# A helical minibinder against ribosomal protein uS8

The starting design was a 63-residue minibinder with two helices, set against small ribosomal subunit protein uS8. All structures described here were modeled, and every effect on binding is a prediction, not a measurement.

Target sequence: MNLSDPVANMLTSIRNANMRGYKTVIFPYSVFKWQICKKLVGNNFLSQCWYDDKNRNIKVDIKYANQNSRIHQIKKISKPSQHIHWQVAELKKNCRGRGFYFISTPFGLLTHREALAKNQGGKIIFFIS

Starting design: QYKPEYEAEARRGLEEGRREYRELAAAGGNSPEARERLADAQEDIELFEDLVEMLERLRRRQQ

Folding the sequences together gives this model.
Amino acid sequence: MNLSDPVANMLTSIRNANMRGYKTVIFPYSVFKWQICKKLVGNNFLSQCWYDDKNRNIKVDIKYANQNSRIHQIKKISKPSQHIHWQVAELKKNCRGRGFYFISTPFGLLTHREALAKNQGGKIIFFIS
Amino acid sequence: QYKPEYEAEARRGLEEGRREYRELAAAGGNSPEARERLADAQEDIELFEDLVEMLERLRRRQQ
């Protein structure tokens, strides 16, 4: 039971649905979760997301092409007990290879490439590839 | 790099998080879902409080 990390719970729900080939995932709404979902749509991991105001839930559809999704791995990086912050130098050092690190910054939730373009570090939330 | 839109967005997130927390606390639910929603609201508050503080510091530096 992981009651202290709602973002990790959301990411696990998406990962499990992806493994099973399900289209739609539903989870409780929060502002931060909504920001994450919008970024995942914009980066083509989800095909769409919408807010169910009546039930205060977010619904997302996983994007599939030719019966395959683009999601191979999702990993929460910062935990309630351990917040990971990287400055630009650490982003350049640690964010190599394929995939996207998502960073919370004063300028919004950014991929590591967007954060580097703005010369901005922040809190490392999750990785997805 | 400061723009008023960034601060306005962070403050909206903070206000929504605080409102949600108050409503959930007043309702007093004990279900796993109720606890998760309360944790969600608390996480939003902490996140957006930090962002507002950082944006206020950036704004002051530009003035």

The binder's second helix made most of the contacts. Near its beginning, R37 hydrogen-bonded to the target's N57 and the backbone of N55 and R56. Further along, binder D40 formed a salt bridge with target K33, and binder D44 hydrogen-bonded to the backbone of target V31 and F32, where the binder's L47 and F48 also packed. Toward the helix end, M54, L55 and L58 covered the target loop bearing P106 and F107.

From the first helix, Y6 packed against target F107, E16 hydrogen-bonded to target Y29, and E20 paired with target R56. Each candidate was compared with its parent, the best design up to that point.

## L58→M

L58→M, applied to the starting design, yielded a binder predicted to hold the target more tightly. Leucine had packed against target F107 alone, whereas methionine reached P106 as well. Its longer, flexible side chain probably fitted more of this nonpolar loop, although a new salt bridge between binder E23 and target R56 may also have contributed. This candidate became the parent.

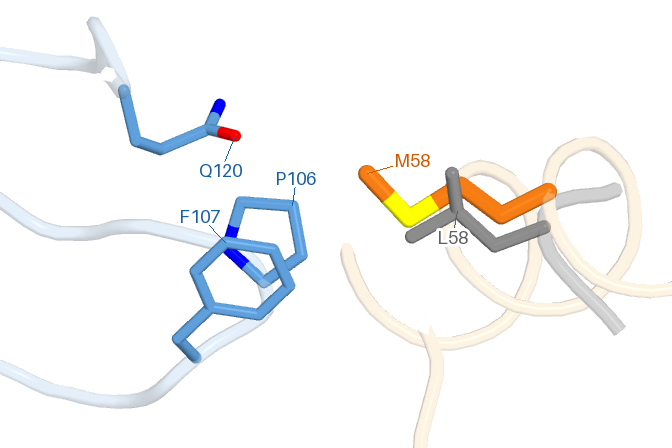
L58→M beside target P106, F107 and Q120, with the old side chain in gray, the new one in orange and the target's residues in blue. Here and below, any dashes link polar atoms that lie close in one sampled model; the text counts only contacts that most of the models share.

## R35→Q

The R35→Q candidate was assessed next, and its modeled binding was on par with the parent's. Neither side chain at this second-helix position made a lasting contact with the target, so removing the charge apparently mattered little. The parent kept arginine.

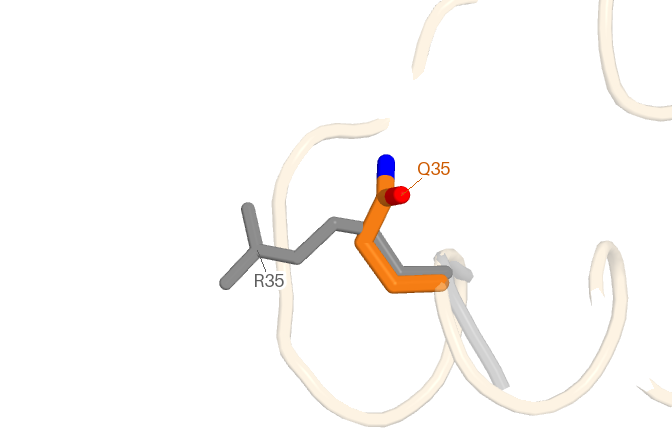
The binder's R35→Q edit, with no target residue near enough to be drawn.

## D44→M

With D44→M, predicted affinity fell sharply. Aspartate had packed against target V31 and hydrogen-bonded to the backbone of V31 and F32, while the methionine candidate could not be placed reliably on the target. A thioether is a poor substitute for a carboxylate in accepting hydrogen bonds from backbone amides, which likely explains the loss. The edit was dropped.

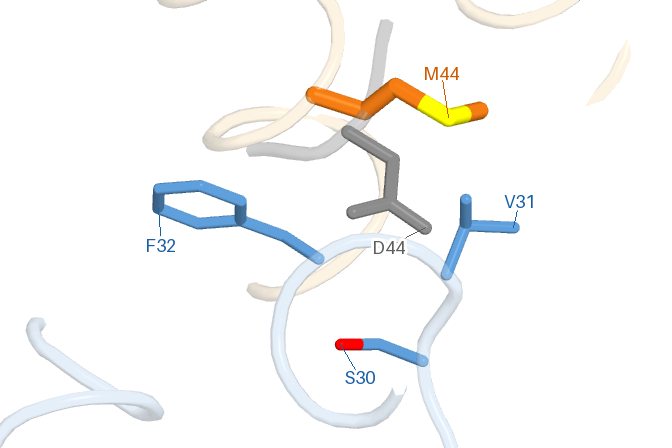
D44→M with target S30, V31 and F32.

## E43→R

E43→R yielded a looser binder in the model. The second-helix glutamate had lain near target D5, a like charge, and arginine removed that pairing while hydrogen-bonding to the backbone of target S4. Both changes look favorable, so the contacts did not explain the result. Glutamate stayed.

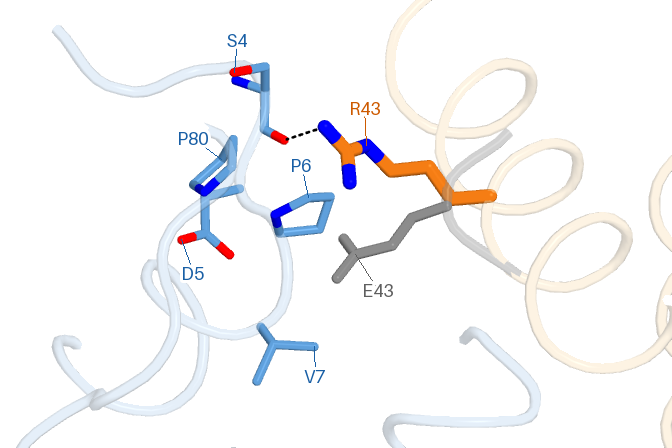
E43→R with target S4, D5, P6, V7 and P80.

## L55→N

For the L55→N candidate, computed binding was much weaker than the parent's. Leucine had packed against target P106, which asparagine only grazed. A proline ring offers a hydrocarbon surface, and the polar amide presumably covered it poorly. Leucine was retained.

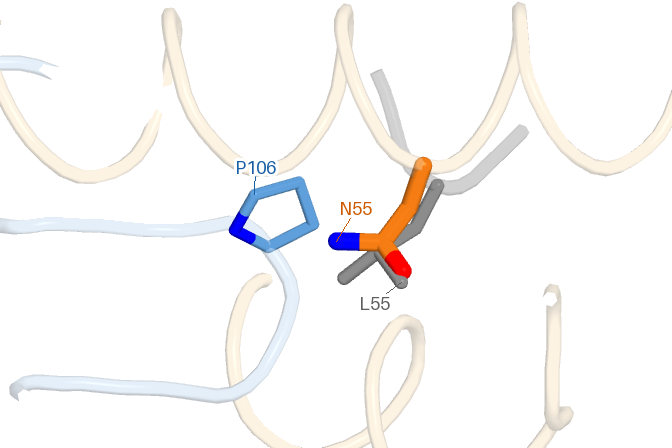
L55→N beside target P106.

## Q1→P

With Q1→P, predicted affinity matched the parent's. Both residues, at the binder's N-terminal tip, merely brushed target F107. Binder E36 gained a contact with target P6 without evident benefit, and the edit was not kept.

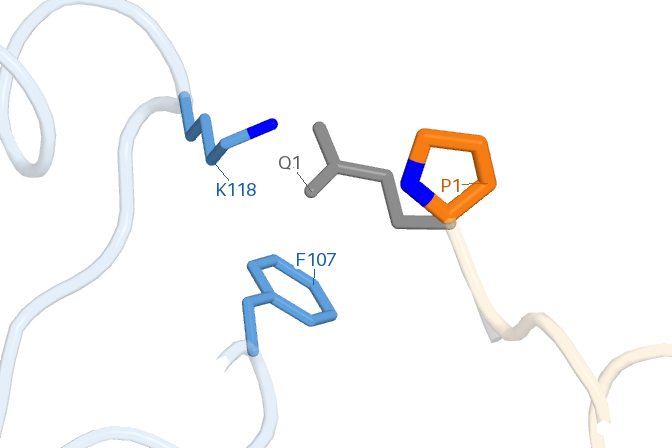
Q1→P with target F107 and K118.

## D44→Y

D44→Y yielded a far looser binder by prediction. As with methionine, no dependable bound arrangement emerged. The bulky ring probably could not occupy the place where aspartate met the backbone of target V31 and F32, or reproduce its hydrogen bonds. The parent stood.

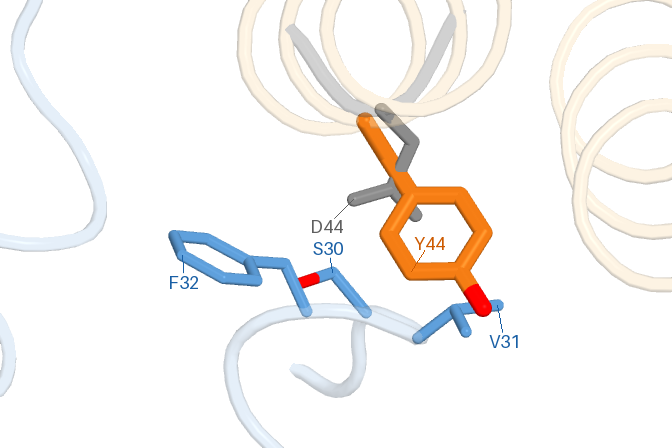
D44→Y laid onto the parent's pose, with target S30, V31 and F32.

## D40→F

The D40→F candidate's modeled binding was far weaker than the parent's. Aspartate had nestled among target P6, S30 and K33, forming a salt bridge with the lysine. With phenylalanine, the binder's position on the target became uncertain. Added bulk, lost polarity or both could have been responsible, and the edit was discarded.

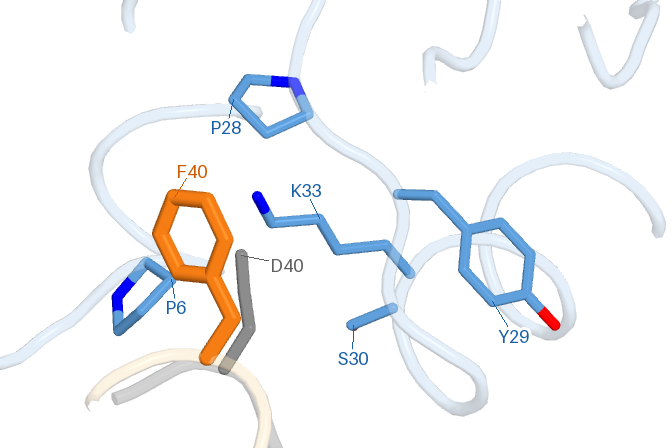
D40→F with target P6, P28, Y29, S30 and K33.

## Q1→Y

With Q1→Y, predicted affinity decreased. Tyrosine, like glutamine, scarcely reached target F107, so no real aromatic packing developed. Elsewhere, binder E20 gained packing against target R56, while binder E23 lost its salt bridge to that residue. The lost bridge may have mattered, but its link to the edit was unclear. Glutamine remained.

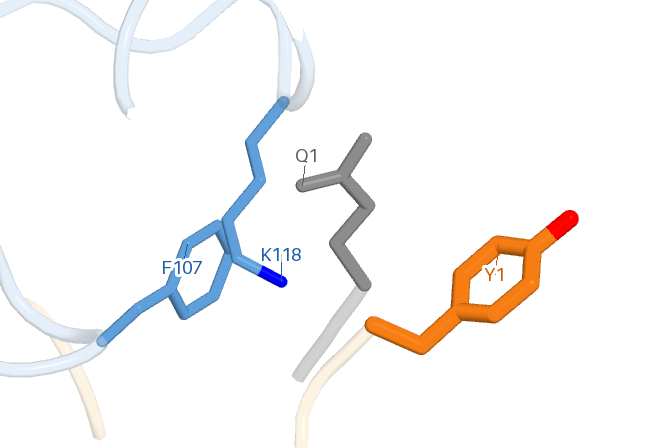
Q1→Y with target F107 and K118.

## D50→E

D50→E, applied to the second helix, yielded a tighter predicted binder. Aspartate had made no consistent target contact, and glutamate, one methylene longer, just reached target H85. So light a touch hardly accounts for the gain; glutamate's greater preference for helices may have helped. The candidate, carrying D50→E/L58→M, became the parent.

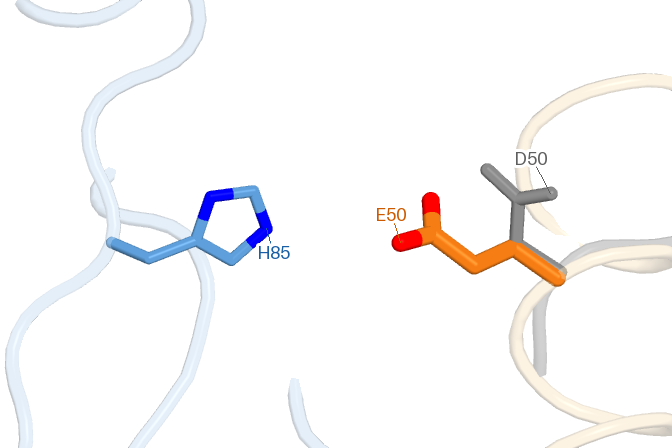
D50→E beside target H85.

## L55→N with E50 present

L55→N was assessed again on the new parent, and its computed binding was weaker, though by less than before. This time asparagine hydrogen-bonded to the backbone of target P106 in place of leucine's packing. Together, the two results suggested that nonpolar contact was worth more here than a hydrogen bond. Leucine stayed.

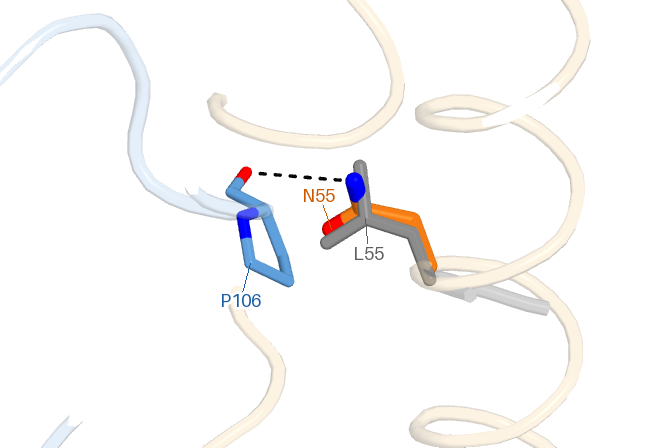
L55→N on the new parent, beside target P106.

## D40→N

With D40→N, predicted affinity was level with the parent's. Asparagine still packed against target P6 and S30, exchanged the salt bridge to K33 for a hydrogen bond, and added another to the backbone of target Y29. Binder E36 also gained contact with target P28. Set beside phenylalanine, this implied that a compact polar side chain mattered more than the charge itself. The parent kept aspartate.

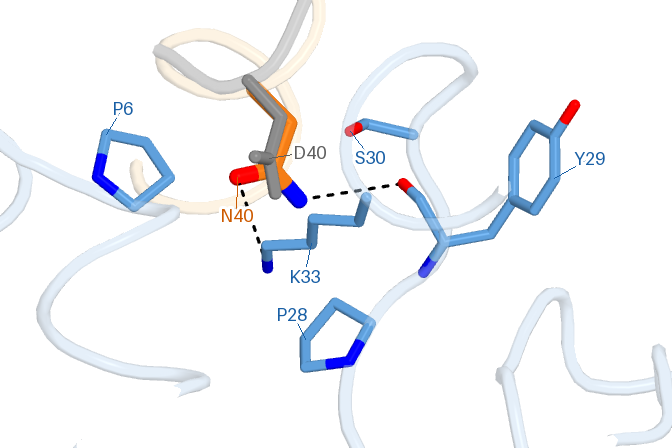
D40→N with target P6, P28, Y29, S30 and K33.

## D44→E

D44→E yielded a much looser binder in the model. Glutamate preserved the hydrogen bonds to the backbone of target V31 and F32 and packed against S30 and V31. Elsewhere, binder E50 gained a hydrogen bond to target H85, but binder E16 lost its bond to target Y29, and binder F48 lost contact with target Q35. The extra methylene may have shifted the binder to keep the carboxylate in place. Length thus appeared to matter as well as chemistry, and the edit was dropped.

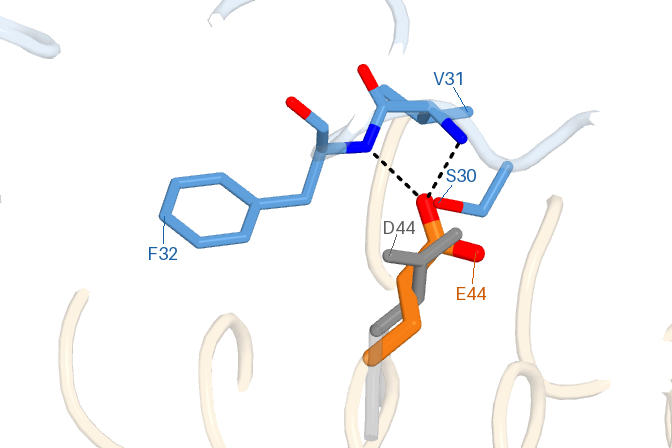
D44→E with target S30, V31 and F32.

## L47→V

For the L47→V candidate, predicted binding was stronger than the parent's. Both side chains packed against target F32, but the surroundings changed. The binder's E36 and D44 gained packing against target P28 and S30, respectively, and its E50 hydrogen-bonded to target H85. Meanwhile, the bond from binder E16 to target Y29 and the packing of binder D40 on target K33 were lost. The shorter valine may have let the second helix settle more snugly. This candidate became the parent.

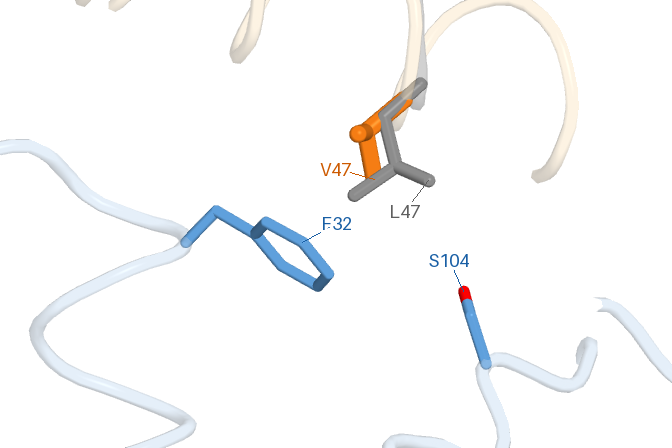
L47→V with target F32 and S104.

## E50→L

With E50→L, computed affinity matched the parent's. Leucine gave up the hydrogen bond to target H85 and found no stable contact instead, so that bond seemed dispensable. Both leucine and glutamate favor helices more than aspartate does, which fitted a structural reading of the earlier gain without proving it. Glutamate was kept.

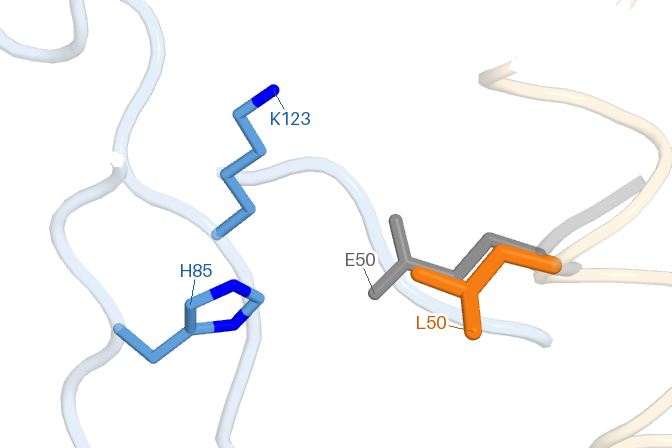
E50→L with target H85 and K123.

## Y6→I

Y6→I, applied to the first helix, yielded a far looser predicted binder. Isoleucine still packed against target F107, as tyrosine had, so the contacts alone did not explain the drop. A broad aromatic ring may have suited F107 better, or supported the binder's own fold. Tyrosine was retained.

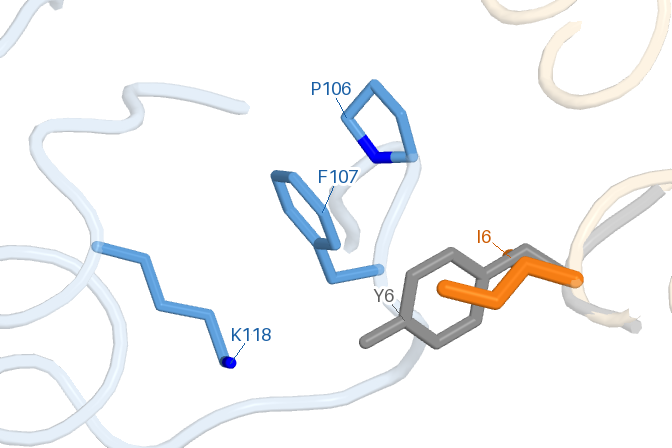
The binder's Y6→I edit with target P106, F107 and K118.

## A39→M

The A39→M candidate's modeled binding was comparable to the parent's. Alanine, on the second helix, had lightly touched target S4 and P6, and methionine added only a glancing contact with target L3. The extra length apparently found little to pack against, and the edit was not adopted.

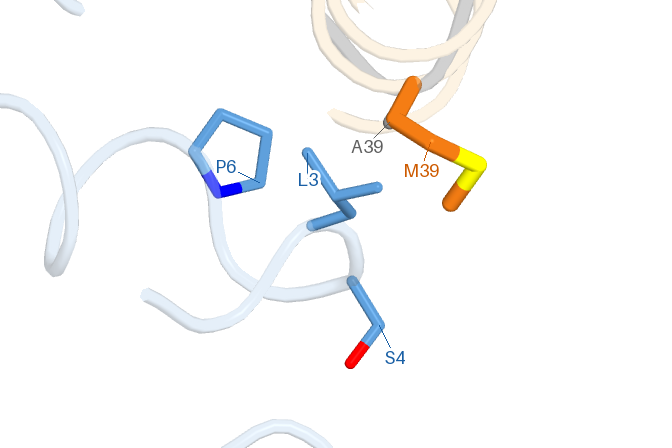
A39→M with target L3, S4 and P6.

## What the target wants from a binder

The best design carried L47→V/D50→E/L58→M. It was predicted to bind far better than the starting design, and its interface was modeled with confidence.

Final design: QYKPEYEAEARRGLEEGRREYRELAAAGGNSPEARERLADAQEDIEVFEELVEMLERMRRRQQ

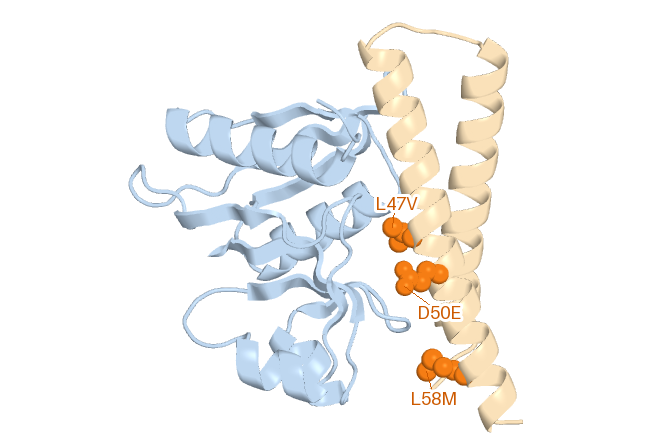
The final complex, with the target in pale blue, the binder in pale orange and the side chains that differ from the start as orange spheres.

The predictions favored a closely fitted polar center. Binder position 44 called for aspartate against the backbone of target V31 and F32; methionine, tyrosine and even glutamate were heavily penalized. Binder position 40, beside target K33, accepted aspartate or asparagine but not phenylalanine. The binder's R37 and E20 held polar contacts around target R56, and its F48 packed on target V31, F32 and Q35, though none of these was edited.

Around that center, the predictions favored well-sized nonpolar side chains on the binder: valine at 47 against target F32, and tyrosine at 6, leucine at 55 and methionine at 58 around the target's P106 and F107. Glutamate served better than aspartate at binder position 50, where leucine did about as well as glutamate, while positions 35 and 39 tolerated the edits tried.

The models argued against lengthening the binder's residue 44, adding a bulky ring at 40, making 55 polar or trading the ring at 6 for isoleucine. They also disfavored tyrosine at 1 and arginine at 43, even though the latter removed an apparent charge conflict.